Substitutions in a nanobody against CutA

On the bacterial divalent-cation tolerance protein CutA, this nanobody covers a surface made of helices, strands and loops. The helices present arginines and lysines, while the strands and loops mix charged side chains with tyrosines. All structures are computed, and whether a change helps or harms binding is a prediction that no measurement has checked.

Target sequence: MNRAEARNKRIVLVTCPSVARARKIARAVVQTGLAACVNLIHSPVESFYTWKGKLEKAREYLLVMKTSAKQLPALENEVKRLHSYDVPEFVALPITEGSKKYLSWLNESATGPRKNRK

Starting nanobody: QVQLQESGGGLVQPGGSLRLSCAASGFTLSKYLMSWVRQAPGEGREWVSDINKKGDVTFYADSVKGRFTIARDNVKNTLYLLMDSLKSDDTAVYYCARSAGHRSEDDGGYDHWGQGTQVTVSS

Predicted complex (target, then binder):
């Protein structure tokens, strides 16, 4: 495990109301280099929360994104643009350690916004 | 009060076209992401298409991509689904649905639904 190479790397958690929405976001952020990788979990999660004073729940789909800290502002903007929620869940966690080869690939793959060539 | 009313369904032969409309009342359509969802006999609800508030970002289920077009007219407060190259598998009740704009218990995050319009594709 390499701590120095993980220093500026992030996991980002995003939830979506549908697989179709989640897939669109995943494709867009990987294609533009805003994220190196996105895992889409096809099985729903139950989200429990308080809304207007009541305990509520929702069925949602989780995206796990891997990117660099440098990309977070642009990544958040793209997620917001494609998302159906007014205020989507977008939470970044530091990667504290990882394999050297994987972290190097992650850094090379999350290089910043690029135009869709097609 | 919030209402969504679909129209334009009907019987059509394979390869034909239909235009569905969804008239919105009791709210300003341009403030919401809108969707079309369909339900075939004996099936669960199947998401068909989304359009964002401005109308510049659209999403389609793989089963309809290239054949269906979602559009909105925010001045007329109306949502549309243009359906081309219809197949028997497109036979369903088509619903207009409004995004809640936040998490909800409803599948897909919708807080209001229309009554639906029947589309039947048969030879």
């Amino acid at each position: 495990m390499n701590r120095a190479e993980a220093r500026n790397k992030r996991i980002v958690l995003v939830t979506c109301p549908s697989v179709a929405r989640a897939r669109k976001i995943a494709r867009a952020v990987v294609q533009t280099g805003l994220a190196a990788c996105v895992n889409l979990i096809h099985s729903p999660v139950e989200s429990f929360y308080t809304w207007k004073g009541k305990l509520e729940k929702a069925r949602e789909y989780l995206l796990v994104m891997k990117t660099s800290a440098k990309q977070l502002p642009a990544l958040e903007n793209e997620v917001k643009r494609l998302h159906s929620y007014d205020v989507p869940e977008f939470v970044a966690l530091p990667i504290t350690e990882g394999s050297k080869k994987y972290l190097s690939w992650l850094n090379e793959s999350a290089t910043g916004p690029r135009k869709n060539r097609k | 009060q919030v209402q969504l009313q679909e129209s334009g369904g009907g019987l059509v032969q394979p390869g034909g076209s239909l235009r569905l409309s969804c008239a919105a009342s009791g709210f300003t359509l341009s403030k919401y992401l809108m969707s079309w969802v369909r339900q075939a006999p004996g099936e669960g609800r199947e998401w068909v298409s989304d359009i964002n508030k401005k109308g510049d970002v659209t999403f389609y289920a793989d089963s309809v991509k290239g054949r269906f077009t979602i559009a909105r007219d925010n001045v007329k407060n109306t949502l549309y689904l243009l359906m081309d190259s219809l197949k028997s598998d497109d036979t369903a009740v088509y619903y207009c649905a409004r995004s809640a704009g936040h998490r909800s218990e409803d599948d897909g995050g919708y807080d209001h639904w229309g009554q639906g319009t029947q589309v039947t594709v048969s030879s």

Residues are numbered sequentially along each chain, without an antibody numbering scheme. Each round alters the best design so far, called the reference, and is compared with it.

1. What does p.Leu33Tyr, in CDR1, do to the starting design? It is predicted to improve binding, and the variant becomes the reference. Leucine rests against target Ser84, whereas tyrosine reaches both His83 and Ser84. Elsewhere, binder Ser35 and Ser99 gain hydrogen bonds to target Arg21, and binder Arg103 gains contact with target Ala58. The larger ring probably covers the target loop more fully and helps its neighbours settle.

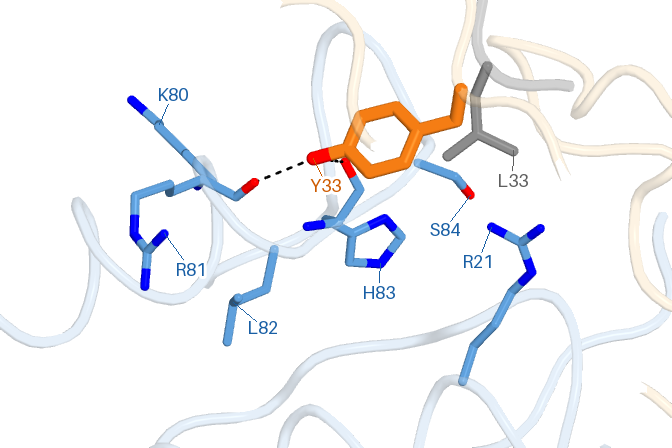
The site of p.Leu33Tyr, with the old side chain gray, the new one orange, and target residues including Arg21, His83 and Ser84 blue. Only one of the repeated predictions is pictured each time, with dashes for its possible hydrogen bonds; the description keeps to bonds found in a majority of the models.

2. How does the design fare with p.Arg103Leu and p.Tyr110Glu, both in CDR3? It scores far below the reference, and neither is kept. Binder Arg103 lies against target Tyr49, Ala58, Glu60 and Tyr85 and forms a salt bridge with Glu60, while binder Tyr110 leans on target Arg21. The variant cannot be placed reliably, so its contacts are unknown. Losing either the charge pair or the aromatic contact could be responsible.

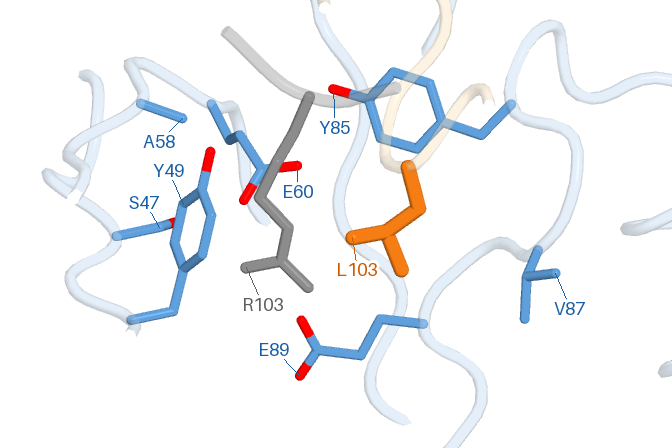
The p.Arg103Leu substitution overlaid on the earlier pose, with target residues including Tyr49, Glu60 and Tyr85.

3. What follows from p.Asp50Asn in CDR2? The modelled interaction gets much weaker, so aspartate stays. Binder Asp50 forms salt bridges with target Arg21 and Lys24, and the variant has no dependable binding arrangement. Asparagine is nearly the same size but neutral, which suggests that negative charge matters beside these two basic residues.

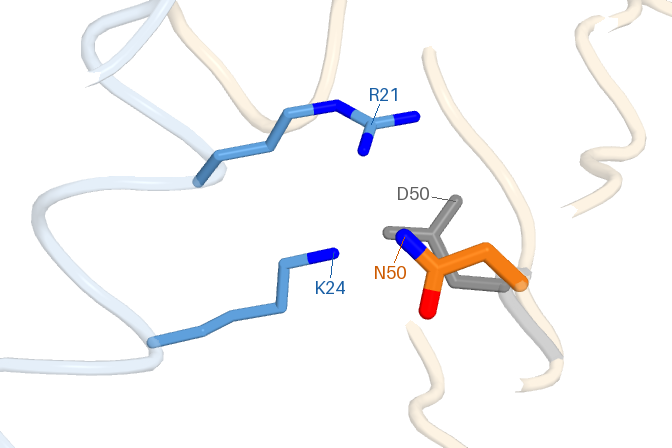
The p.Asp50Asn substitution overlaid on the earlier pose, with target Arg21 and Lys24.

4. What happens when p.Val57Trp in CDR2 accompanies p.Ala100Tyr in CDR3? The result is a far poorer predicted binder, and the reference stands. Binder Val57 sits against target Arg81, and binder Ala100 only grazes target Ser84 and Tyr85. Either large ring might crowd the interface, but without a trustworthy model of the complex that remains a guess.

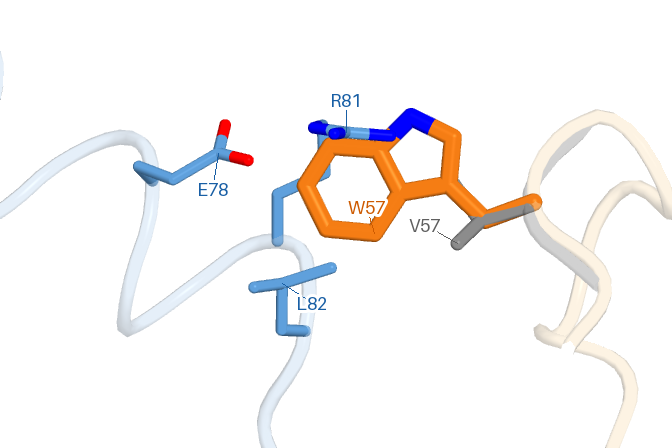
The p.Val57Trp substitution overlaid on the earlier pose, with target Glu78, Arg81 and Leu82.

5. How do p.Val57Gln and the CDR3 substitution p.Gly109Met affect the design? They are predicted to impair binding severely and are dropped. In the reference, valine contacts target Arg81 and glycine just brushes target Pro17; where their replacements sit is uncertain. Glutamine is longer and more polar than valine, and methionine adds bulk while restricting the backbone, so either could disturb the fit.

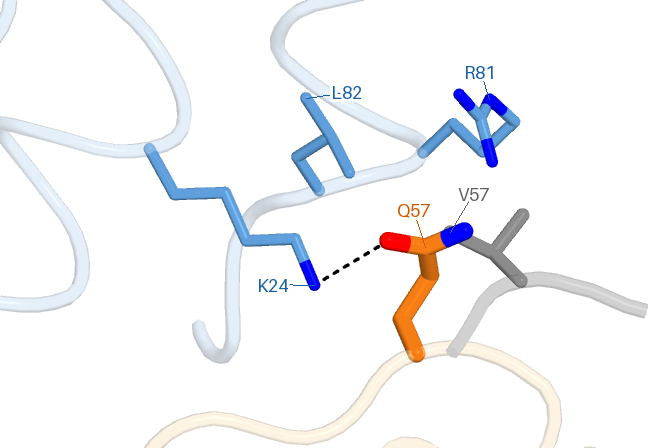
The site of p.Val57Gln, with target Lys24, Arg81 and Leu82.

6. What is the effect of p.Ser35Arg in CDR1 together with p.Tyr110Val? The variant scores below the reference and is set aside. Serine's hydrogen bond and tyrosine's packing, both with target Arg21, disappear, and neither replacement holds a consistent target contact. Binder Tyr33 trades target His83 for a hydrogen bond to Arg21, and binder Asp50 loses its bridge to target Lys24. Binder Asp56 gains a bridge to target Arg81, while target Leu82 passes from binder Phe59 to Val57. Adding positive charge near Arg21, removing the ring, or both may cause this rearrangement.

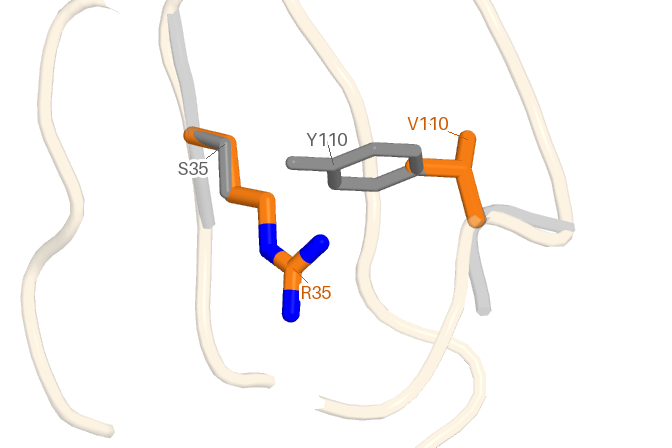
The sites of p.Ser35Arg and p.Tyr110Val, with the old binder overlaid on the new pose and no target residue near enough to draw.

7. Where does p.Asp50Glu, combined with p.Asp107Tyr in CDR3, leave the design? Its modelled interaction gets far weaker, and the reference is unchanged. Binder Asp50 bridges target Arg21 and Lys24, whereas binder Asp107 scarcely meets target Arg59. No convincing placement emerges for the variant. Glutamate keeps the charge but may carry it too far out, although the new tyrosine could equally be the cause.

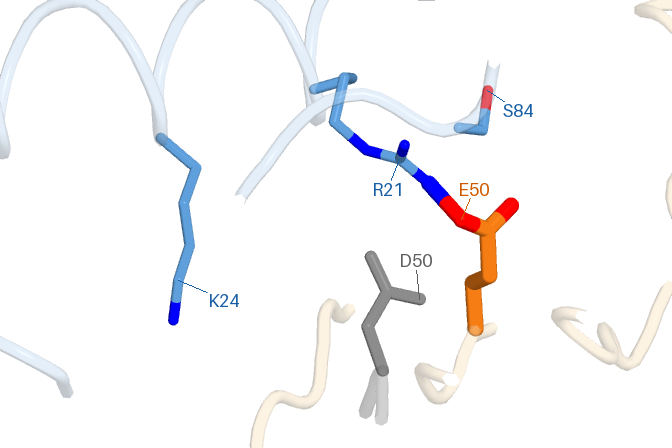
The site of p.Asp50Glu, with target Arg21, Lys24 and Ser84.

8. What do p.Ser99Asp and p.Gly108Asp, both in CDR3, do together? The variant scores about level with the reference and is not adopted. At binder position 99, the hydrogen bond to target Arg21 becomes a salt bridge, joined by packing and a hydrogen bond with target Ser84. Binder Asp108 rests on target Ser18, where glycine only skims Pro17, Ser18 and Arg21. The cost of stripping water from the carboxylates may cancel these added contacts.

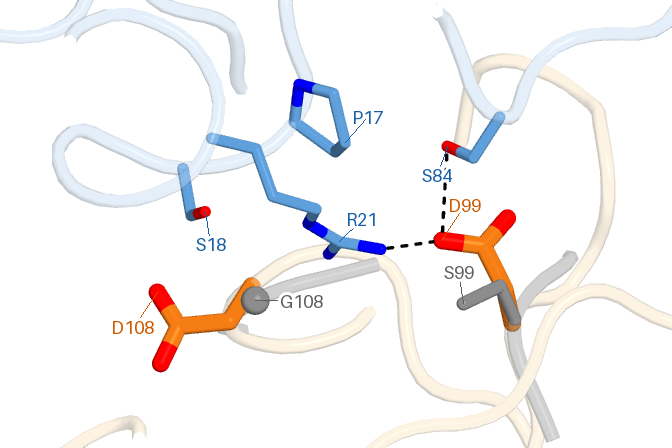
The sites of p.Ser99Asp and p.Gly108Asp, with target Pro17, Ser18, Arg21 and Ser84.

9. How does p.Arg103Ile compare with the reference? It gives a much poorer predicted binder, so arginine remains. The variant's position on CutA is unresolved, but this single substitution ties the loss to binder position 103. Short, branched and uncharged, isoleucine cannot form the salt bridge with target Glu60 and probably cannot match arginine's reach across Tyr49, Ala58 and Tyr85. The same reasoning fits leucine in round 2.

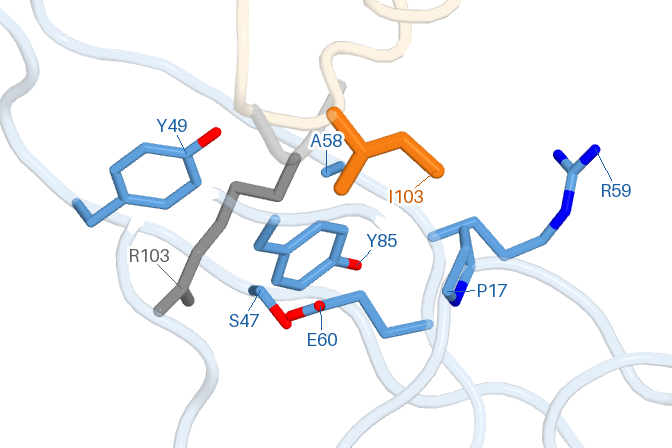
The site of p.Arg103Ile, with target residues including Tyr49, Ala58, Glu60 and Tyr85.

10. What comes of p.Tyr33Arg with p.Phe59Trp in CDR2? The pair is predicted to impair binding greatly and is discarded. Binder Tyr33 covers target His83 and Ser84, and binder Phe59 lies against target Lys24 and Leu82. The new contacts cannot be assigned with confidence. Arginine may be repelled by this basic region, or tryptophan may be too large for phenylalanine's space.

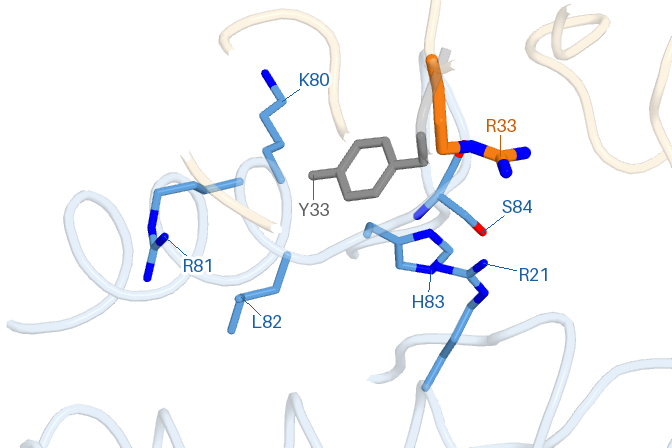
The site of p.Tyr33Arg, with target residues including Arg21, Arg81, His83 and Ser84.

11. How does the design respond to p.Val57Ala and p.Ser99Leu? The modelled interaction gets stronger, and both pass into the new reference. Alanine gives up valine's packing on target Arg81, retaining only glancing contact with Arg81 and Leu82. Leucine exchanges serine's hydrogen bond to target Arg21 for packing against Arg21 and Ser84. Binder Asn52 gains a hydrogen bond to the backbone of target Arg81, and binder Asp56 a salt bridge to its side chain. Binder Lys53 swaps its bridge with target Asp86 for a hydrogen bond to the backbone of target Tyr85. Alanine may let CDR2 settle closer while leucine fills space without burying charge, but their contributions cannot be separated.

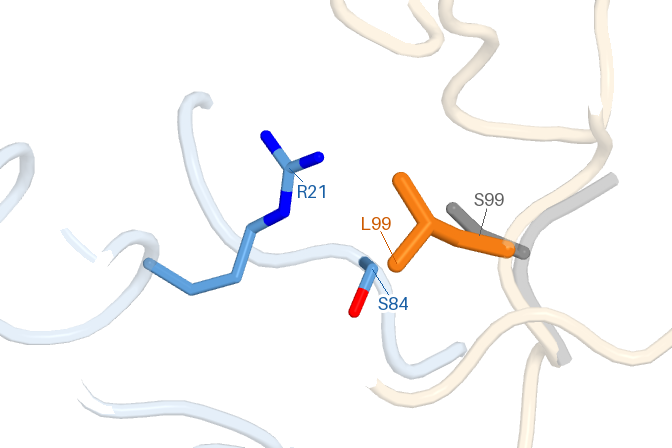
The site of p.Ser99Leu, with target Arg21 and Ser84.

12. What does p.Gly101Leu do in CDR3? Predicted binding is essentially unchanged, and glycine is retained. Both residues make a main-chain hydrogen bond with the backbone of target Asp86, and leucine also lies against that residue. A hydrophobic side chain beside a charged one presumably adds little.

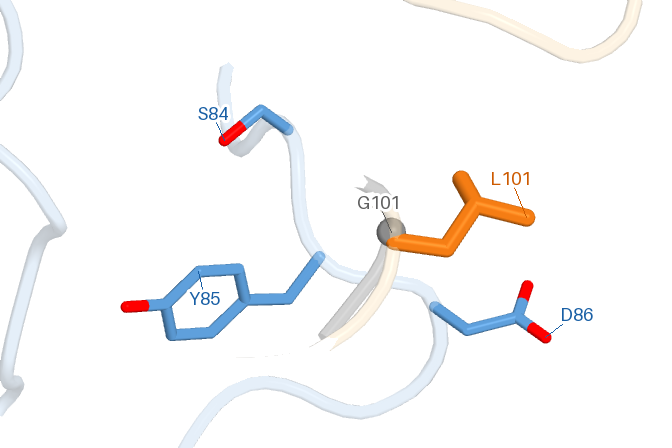
The site of p.Gly101Leu, with target Ser84, Tyr85 and Asp86.

13. What results from p.Asn52Pro in CDR2 and p.Ser104Lys in CDR3? The variant is a poorer predicted binder and is not carried forward. Proline cannot donate asparagine's hydrogen bond to the backbone of target Arg81, and hardly reaches Arg81 or Leu82. Lysine preserves serine's backbone pairing with target Arg59. Binder Asp107 gains packing on target Arg59 and a hydrogen bond to target Tyr61, and binder Gly108 gains a backbone bond with target Pro17. The change at position 52 plausibly outweighs these gains, though it is not tested alone.

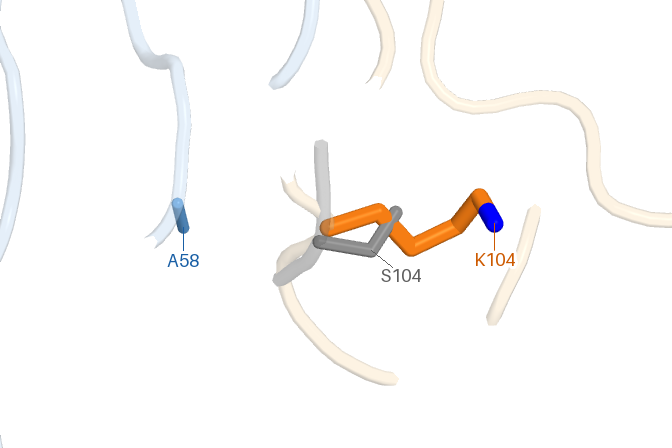
The site of p.Ser104Lys, with target Ala58.

14. How does the design fare with p.Gly101Ser? It scores about the same as the reference, which stays in place. The backbone hydrogen bond with target Asp86 persists. Glycine, leucine and serine all supply it, which suggests that the main chain does the work here.

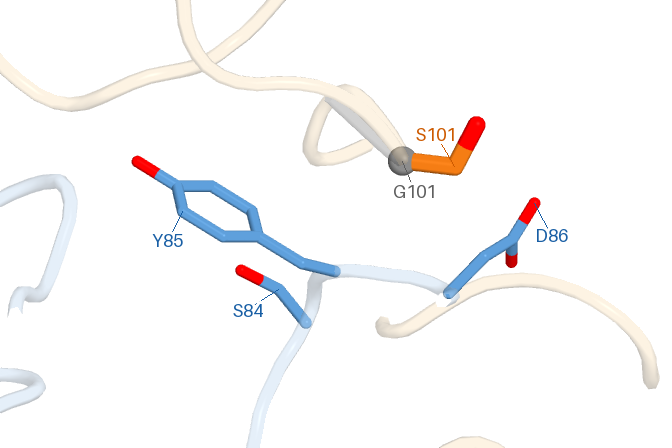
The site of p.Gly101Ser, with target Ser84, Tyr85 and Asp86.

15. What happens with p.Asn52Gly and p.Tyr110Ser? The modelled interaction gets much weaker, and neither is kept. In the reference, binder Asn52 hydrogen-bonds to the backbone of target Arg81, and binder Tyr110 now hydrogen-bonds to target Arg21. The variant yields no reliable complex. Glycine has no side chain to offer and serine is probably too short, so either or both may remove an anchor.

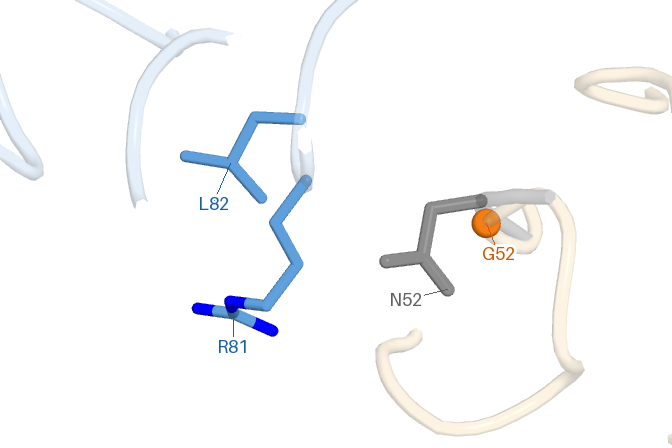
The p.Asn52Gly substitution overlaid on the earlier pose, with target Arg81 and Leu82.

The best design in the series comes from round 11 and carries p.Leu33Tyr, p.Val57Ala and p.Ser99Leu. It is a far better predicted binder than the start, and its interface is modelled with moderate confidence.

Final nanobody: QVQLQESGGGLVQPGGSLRLSCAASGFTLSKYYMSWVRQAPGEGREWVSDINKKGDATFYADSVKGRFTIARDNVKNTLYLLMDSLKSDDTAVYYCARLAGHRSEDDGGYDHWGQGTQVTVSS

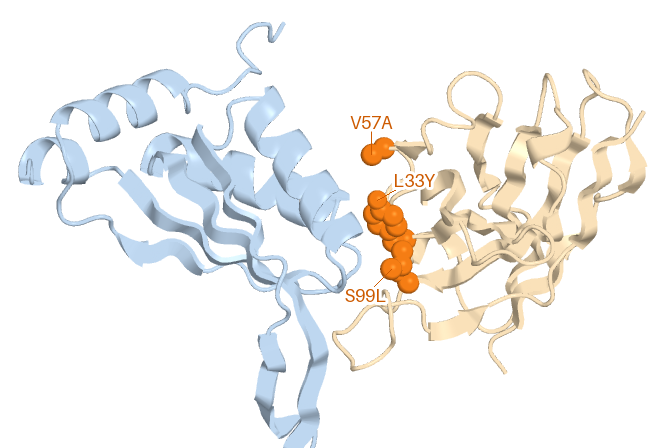
The whole final complex, with the target pale blue, the binder pale orange, and side chains that differ from the start as orange spheres.

What, then, does CutA want from a binder? The predictions favor two charged anchors, each supported by a single substitution: binder Asp50 facing target Arg21 and Lys24, and binder Arg103 pairing with target Glu60 beside Tyr49 and Tyr85. They also favor tyrosine over leucine at binder position 33, against target Leu82 and Ser84 in the final model.

Evidence from paired substitutions is less certain. On the binder, it favors a small residue at 57 together with a hydrophobic one at 99, a hydrogen-bond donor at 52 for the target Arg81 backbone, phenylalanine at 59 against target Lys24 and Leu82, and Ser35 and Tyr110 around target Arg21. Binder positions 101 and 104 bond through their backbones, and 101 tolerates both replacements tried.

The predictions argue against neutralizing either anchor and, more tentatively, against arginine at binder positions 33 or 35, larger residues at 57, and removal of the ring at 110. Extra contacts alone do not ensure a better predicted binder.